Side-chain chemistry at a nanobody interface with endoribonuclease YbeY

A binder at this site must cover hydrophobic side chains while accommodating the charged groups and exposed backbone that lie among them. The site spans strands, helices and loops of the endoribonuclease YbeY from an unclassified Nitrospirota bacterium, and the binder is a nanobody. Every structure and binding effect described here is computed, not measured.

The target sequence is: MPVVLQNRQRVVALDRVWLRRTAEAVLSAARADDAELSLVLVSDRRMRALNRRYRKKDRATDVLAFPLTPSYTLPPRGGGKGEGTRPSSPPMLLGDVVISVPTARRQAAELGHGLREELRRLLVHAVLHLMGYDHERGPRDAALMARKEQAILKALGGRVRVGVQE

The starting nanobody is: EVQLVESGGGLVQPGGSLRLSCAASGFTISDYAMSWVRQAPGKGLEWIGRIYADGFLLYNPSLESLVTISRDNSKNTLYLQMNSLRAEDTATYYCARDGSYRGRGYGGKTYWGQGTTVTVSS

Structure prediction before any mutation:
Amino acid sequence: MPVVLQNRQRVVALDRVWLRRTAEAVLSAARADDAELSLVLVSDRRMRALNRRYRKKDRATDVLAFPLTPSYTLPPRGGGKGEGTRPSSPPMLLGDVVISVPTARRQAAELGHGLREELRRLLVHAVLHLMGYDHERGPRDAALMARKEQAILKALGGRVRVGVQE
Amino acid sequence: EVQLVESGGGLVQPGGSLRLSCAASGFTISDYAMSWVRQAPGKGLEWIGRIYADGFLLYNPSLESLVTISRDNSKNTLYLQMNSLRAEDTATYYCARDGSYRGRGYGGKTYWGQGTTVTVSS
């Protein structure tokens, strides 16, 4: 039960078995095997509504992340950080990833790769945010997150590997 | 200061119903995603469901028939209604304010309450 997958859009046909397995592989590559992820797939309309409330912008975006355990694997920054009271037990609830599939499809086309590759990239990016990585805190944090993203994507096997036959 | 205080827990008979409350202070609950989570004795955390800022509800599919999440924005309070309770629903129930990120990495902080204990006697 590491990935709770819910598809709340019908605009783009998806292979849910592949997506669940891919999300599980991302968690494993990120060393979050004992964590749970909620993954929900939405339309542009739903994403625009969410994005408007959280970002005060009225346009769709590709992914939103809602962490529940923000210090799961954060780099040390001094003593323990208080985020209010939280339970201290495994498994860890990483939180929620919301992906607009129509936006992901358009981005895949613009970048010259398939939808599966784009979803893989979005999942890696979002999971790292749930784990506390933040590329907007400064150049060092951006480089750290980028290195981790690349390491995870490599571990998942790119489109040039034999494993792509899935 | 952000605080979340759960209440309404206690002893309930199997088949009974219970409504838990989560009183929030230091922020407006309708600006954030809010979650309910539970932990049964000796078990891990189980996510129950989430209400997003715009009112969109998402439940753990295994619990969807048993629970209803709602909020009262005028009281800044989140609710969890539980029906047809069974012994396996005995747990500490927590509310949480989910953190938030988007594709460009905006980070709202996550906060958890202290929990309220529900015991379903069998």

Numbering is sequential along each chain and follows no antibody scheme. Each design is made from, and compared with, the best so far, called the reference. Initially this is the starting nanobody.

The first design combines Arg50 to Gly in CDR2 with Gly99 to Val and Gly105 to Pro in CDR3, and it underperforms greatly in silico. In the reference, Arg50 forms a salt bridge with target Asp96, Gly99 shares a backbone hydrogen bond with target Pro67, and Gly105 grazes target Asp134. The variant cannot be placed reliably. Losing the charge or restricting the loop could be responsible, but the edits cannot be separated.

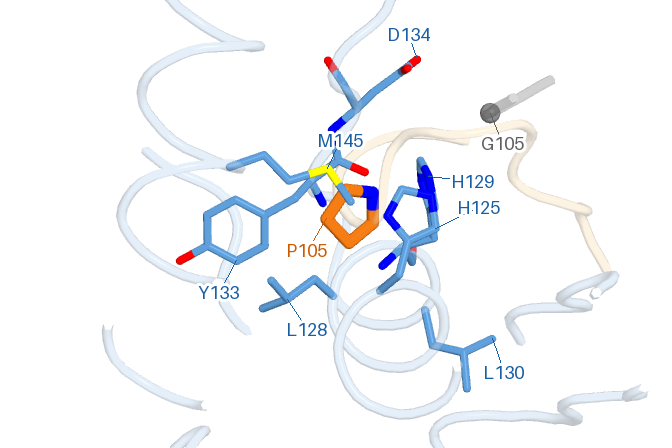
Gly105 to Pro, overlaid on the reference pose near target His129 and Asp134, with the old residue gray, the new one orange and the target blue. Only one of the repeated predictions is pictured each time, with dashes for its possible hydrogen bonds; the text counts only contacts that most of the models share.

Changing Asp98 to Arg, Arg104 to Lys and Lys109 to His, all in CDR3, is predicted to destabilize the complex severely. Only Asp98 has a steady contact beforehand, against target Leu68. A long arginine may fit poorly there, although no dependable structure emerges to test that inference.

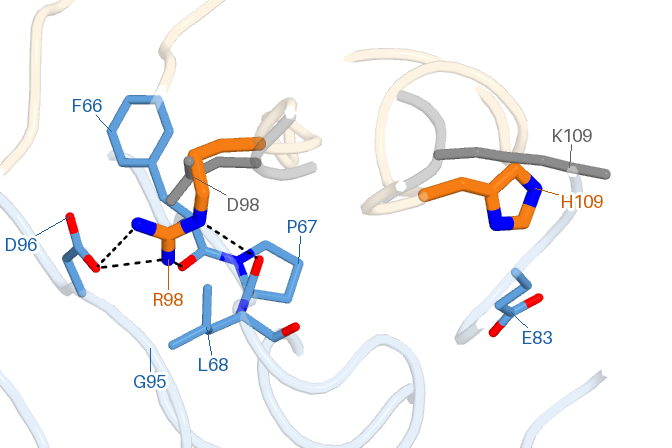
Asp98 to Arg and Lys109 to His, with target Phe66, Leu68, Glu83 and Asp96.

The single edit Gly105 to Leu underperforms by a wide margin in silico. Glycine only brushes target Asp134, and the leucine variant has no trustworthy pose. A bulky hydrocarbon may be unsuited to this polar neighborhood, or may disturb the shape of CDR3.

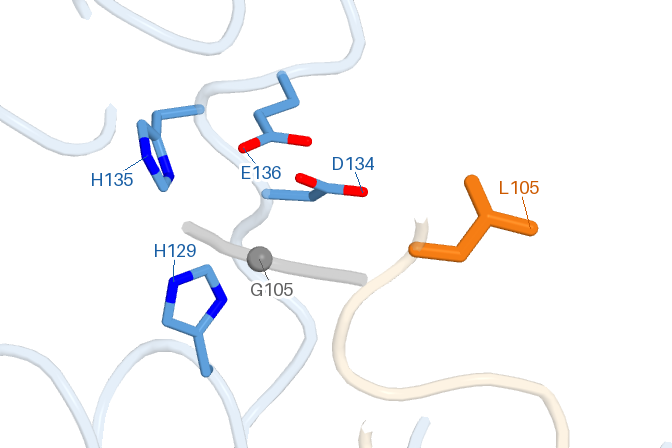
Gly105 to Leu, overlaid on the reference pose near target Asp134, His135 and Glu136.

With Gly105 to Asn, predicted stability is essentially unchanged, and the reference stays. Asparagine lightly touches target Arg55 and Glu136, while binder Ala53 loses its backbone hydrogen bond to target Arg53. Glycine is therefore not indispensable here, and a modest polar side chain seems easier to accommodate than leucine.

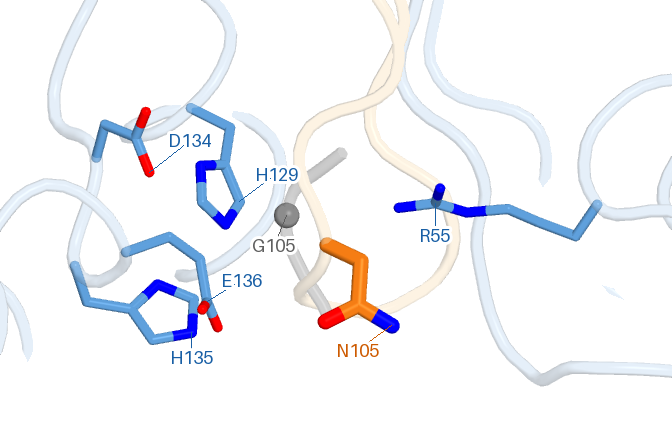
Gly105 to Asn, with target Arg55, Asp134 and Glu136.

A design carrying Gly99 to Asp, Arg104 to Lys and Tyr111 to Trp is predicted to destabilize the complex greatly. Of these CDR3 residues, Gly99 originally bonds to the backbone of target Pro67 and Tyr111 rests against target Glu83, while Arg104 has no lasting partner. The new contacts cannot be assigned with confidence. A side chain at position 99 might obstruct the close approach of the two backbones, but the other edits may contribute.

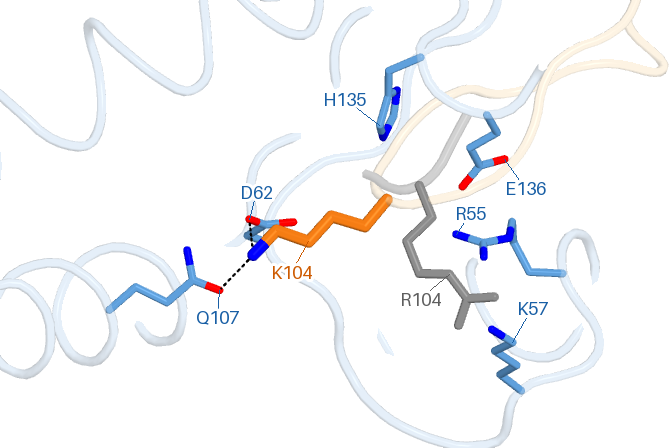
Arg104 to Lys, with target Arg55, Asp62 and Glu136.

Thr110 to His, alone in CDR3, underperforms heavily in silico. Threonine hydrogen-bonds to the backbone of target Pro67 and lies against Leu68 and Pro70. No reliable arrangement is found for histidine, whose ring is plausibly too large for this position beside the target loop.

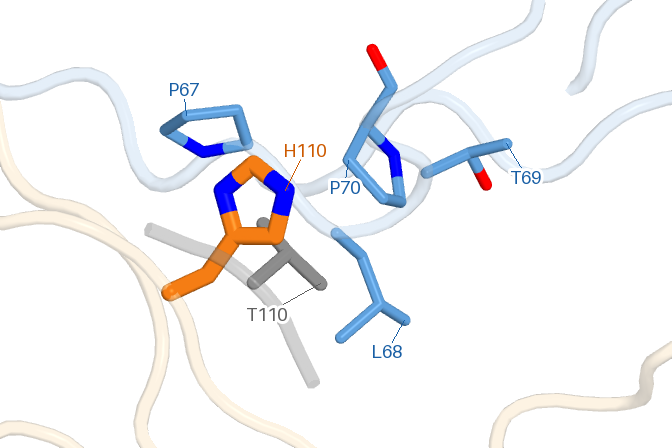
Thr110 to His, with target Pro67, Leu68, Thr69 and Pro70.

Asp98 to His, also in CDR3, is predicted to stabilize the complex greatly, and this design becomes the reference. Aspartate merely lies against target Leu68, whereas histidine keeps that contact, packs against target Phe66 and hydrogen-bonds to its backbone. The ring appears to suit a surface offering both nonpolar side chains and a free backbone group, and the edit also removes a negative charge from the vicinity of target Asp96. Elsewhere, binder Asp31 gains a salt bridge with target Arg53, and binder Thr110 trades its hydrogen bond to target Pro67 for packing.

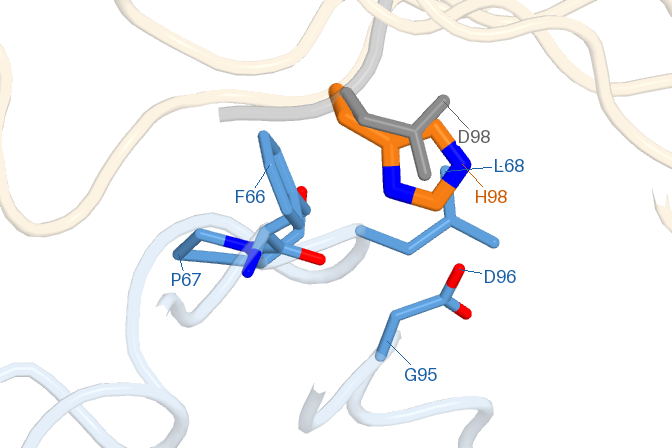
Asp98 to His, with target Phe66, Pro67, Leu68 and Asp96.

In CDR2, Asp54 to Ile underperforms the new reference in silico. The salt bridge to target Arg46 gives way to packing against Ala49, Leu50 and Arg53 on the target helix. The backbone bond from binder Ala53 to target Arg53 also disappears, as do framework contacts with target Pro87 and Ser89. Added hydrophobic contact apparently does not repay these losses.

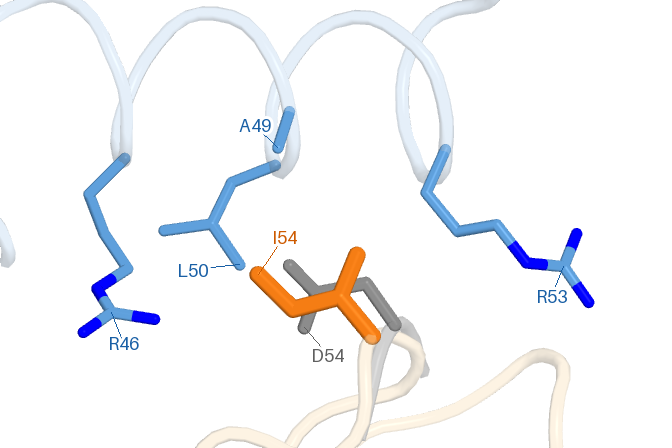
Asp54 to Ile, with target Arg46, Ala49, Leu50 and Arg53.

Arg50 to Phe is predicted to destabilize the complex. Phenylalanine lies against target Phe66 and Asp96 but cannot reproduce the arginine's salt bridge. Binder Trp47 gains contact with target Ser38 and Leu93, while binder Gln39 loses a hydrogen bond to target Ser89. Covering a carboxylate without offering it a polar partner is a likely cost.

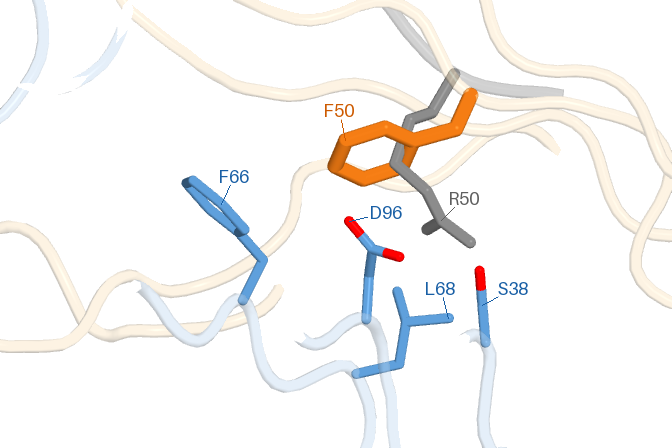
Arg50 to Phe, with target Ser38, Phe66 and Asp96.

Together, Arg50 to Lys, His98 to Asp and Tyr106 to Trp underperform severely in silico. Lysine preserves the salt bridge with target Asp96, and CDR3 position 106 shifts its packing from target Tyr54 to Pro67. The restored aspartate loses both the bond and the packing to target Phe66 and sits near the like charge of Asp96. Since the opposite edit alone gives a large predicted gain, this reversal probably explains much of the decline.

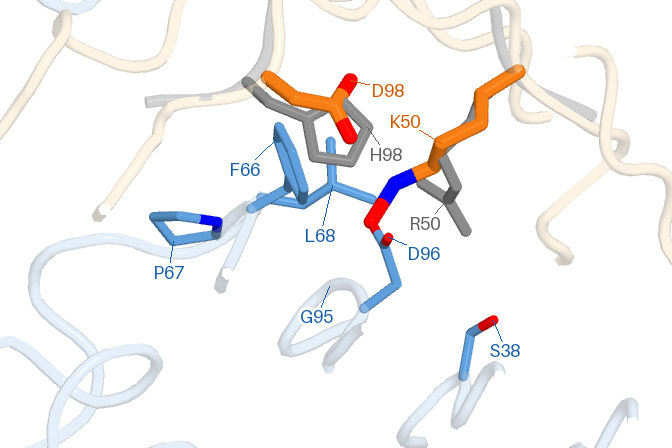
His98 to Asp and Arg50 to Lys, with target Phe66, Leu68 and Asp96.

Tyr52 to Phe in CDR2 performs about as well as the reference in silico and is not carried forward. The ring still meets target Leu50 and Phe66, but the hydrogen bond to target Asp96 and the contact with target Val98 are gone. The hydroxyl thus seems dispensable, perhaps because binder Arg50 already pairs with that carboxylate.

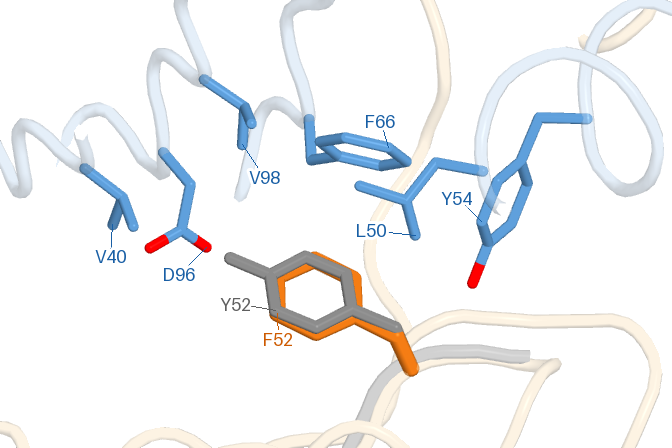
Tyr52 to Phe, with target Leu50, Phe66, Asp96 and Val98.

Combining Tyr52 to Gln and Tyr59 to Ser in CDR2 with Gly99 to Ser in CDR3 is predicted to destabilize the complex greatly. In the reference, Tyr52 covers target Leu50, Phe66 and Val98 and bonds to Asp96, while the backbones of binder Tyr59 and Gly99 bond to target Gln6 and Pro67, respectively. The variant's position on the target is uncertain. Loss of the ring at position 52 and crowding at position 99 are both plausible causes, though neither is isolated.

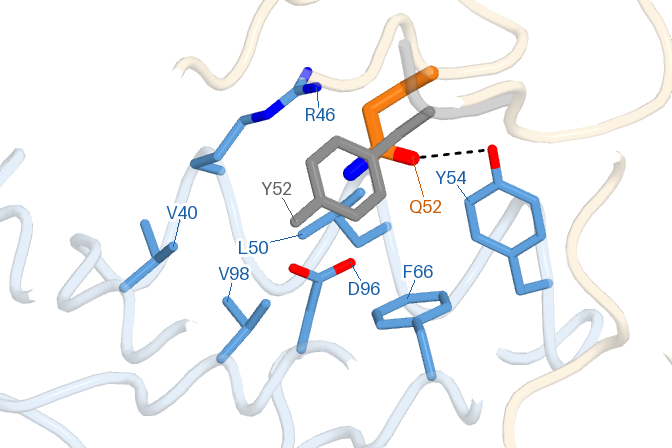
Tyr52 to Gln, with target Leu50, Tyr54, Phe66 and Asp96.

A design with His98 to Asp, Gly107 to Asp and Thr110 to Ser, all in CDR3, underperforms in silico. Position 98 again gives up its hold on target Phe66 and keeps only Leu68. Position 107 has no persistent contact before or after, and Ser110 loses the threonine's packing against target Pro67 but bonds to the backbone of Leu68. Removing the histidine is the likeliest cause of the decline, although the share of each edit is unknown.

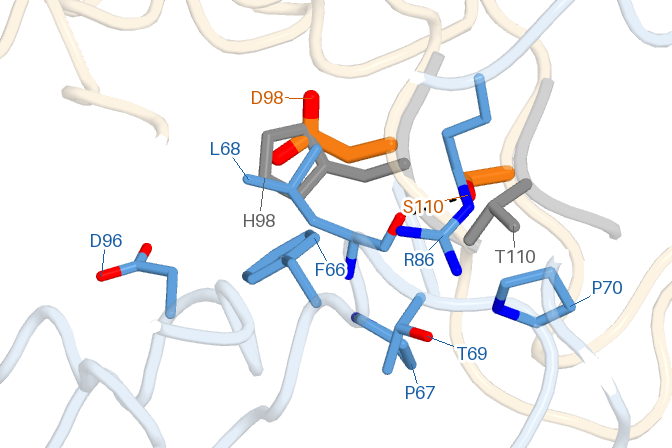
Thr110 to Ser and His98 to Asp, with target Phe66, Pro67, Leu68 and Asp96.

Ala33 to Leu in CDR1 outperforms the reference in silico and takes its place, with His98 retained. The backbone hydrogen bond to target Tyr54 and the contact with target Phe66 persist, and the longer side chain now reaches target Asp96. Fuller packing at this spot may account for the gain, even though binder Leu58 and Pro61 lose contact with target Gln6.

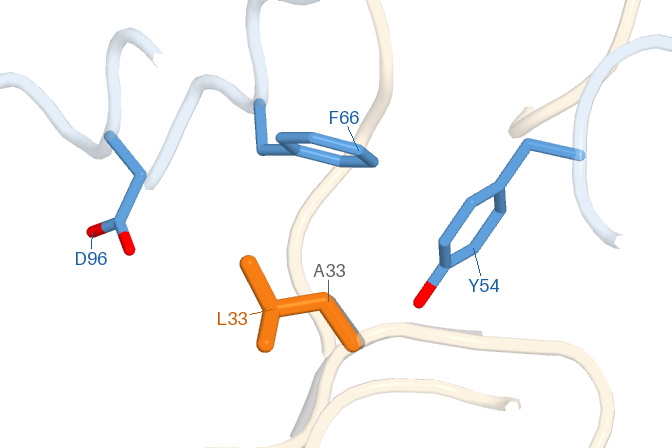
Ala33 to Leu, with target Tyr54, Phe66 and Asp96.

Leu33 to Ala, together with Tyr52 to His and Phe56 to Leu in CDR2, is predicted to stabilize the complex further, giving a new reference. Alanine keeps only the contact with target Phe66. His52 no longer reaches target Val98, but it still lies against Leu50, Tyr54 and Phe66, and it hydrogen-bonds to Tyr54 as well as Asp96. Leu56 stays against target Arg46 and leaves target Arg8, which now bonds to the backbone of binder Leu57, while binder Asp54 gains packing against target Ala49 and Leu50. A compact ring with two polar nitrogens plausibly suits the mixed surroundings of position 52. Because the return to alanine undoes a favorable edit, the gain probably comes from the CDR2 pair, but neither member can be credited alone.

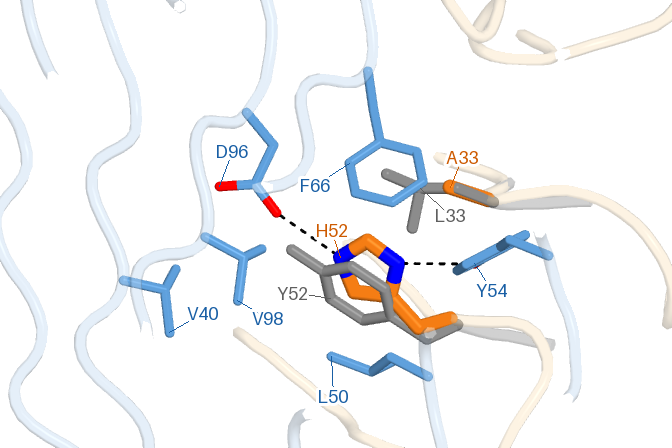
Tyr52 to His and Leu33 to Ala, with target Leu50, Tyr54, Phe66 and Asp96.

With Ala33 to Asp, Arg50 to Asn and Tyr106 to Phe, the design underperforms severely in silico. In the reference, Ala33 touches target Phe66, Arg50 pairs with target Asp96 and bonds to Ser38, and Tyr106 has no regular partner. The variant yields no dependable structure. Removing a positive charge while adding a negative one near target Asp96 may turn attraction into repulsion.

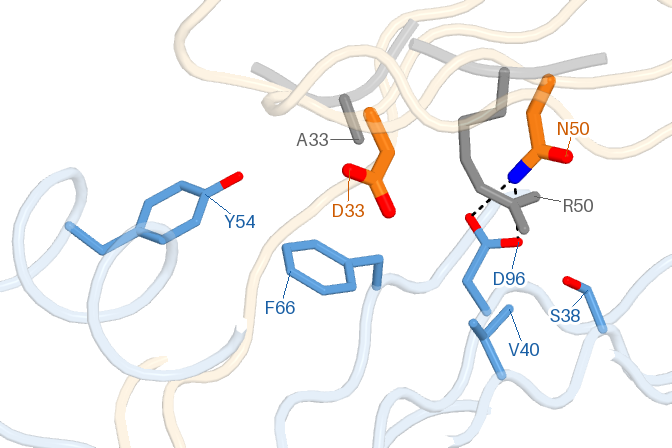
Arg50 to Asn and Ala33 to Asp, with target Ser38, Tyr54, Phe66 and Asp96.

Asp31 to Thr in CDR1 leaves predicted stability about where it is, and the reference stands. Aspartate here only skims target Arg53 and Tyr54, and threonine skims Tyr54 alone, which suggests a peripheral position. Binder His98 loses a hydrogen bond to the backbone of target Pro67 without evident cost.

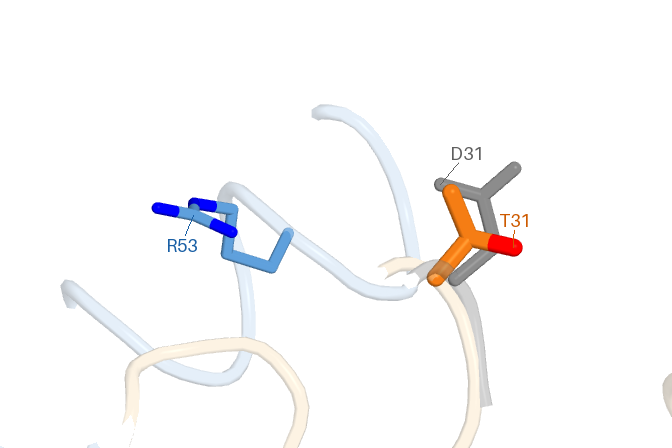
Asp31 to Thr, with target Arg53.

The best design overall carries Tyr52 to His, Phe56 to Leu and Asp98 to His. It greatly outperforms the starting nanobody in silico, and its interface is modelled with confidence.

Its sequence is: EVQLVESGGGLVQPGGSLRLSCAASGFTISDYAMSWVRQAPGKGLEWIGRIHADGLLLYNPSLESLVTISRDNSKNTLYLQMNSLRAEDTATYYCARHGSYRGRGYGGKTYWGQGTTVTVSS

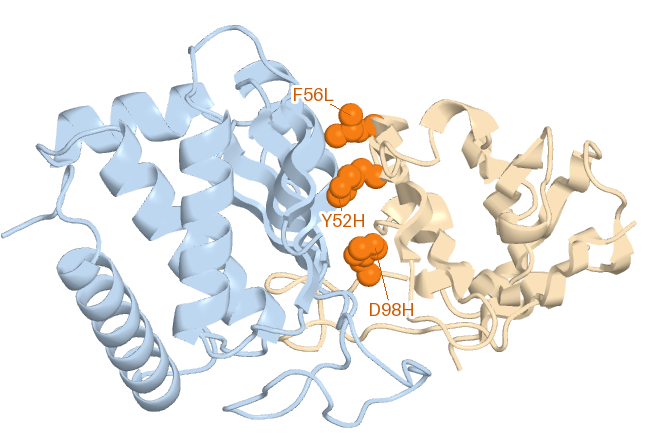
The final complex, with the target pale blue, the binder pale orange and the side chains of binder His52, Leu56 and His98 as orange spheres.

The predictions favor a binder that covers target Phe66, Pro67 and Leu68 while hydrogen-bonding to their backbone. Binder His98, Gly99, Thr110 and framework Trp112 share this work, with histidine at 98 giving the clearest gain. Around target Asp96, the favored arrangement is a positive side chain at binder position 50 and a ring at 52, where phenylalanine matches tyrosine and histidine does best in company with Leu56. Position 33 accepts the nonpolar alanine or leucine, and position 54 favors aspartate over isoleucine opposite target Arg46. Framework Val37, Leu45 and Trp47 complete the modelled interface against target Leu93.

The same predictions disfavor aspartate at 98, histidine at 110, leucine at 105 and the exchange of either salt bridge at 50 or 54 for hydrophobic contact. Glycine is the safer choice at 99, since every design replacing it fares far worse, though always alongside other edits. What the computed complexes chiefly reward is packing that leaves the target's charges and backbone groups with polar partners.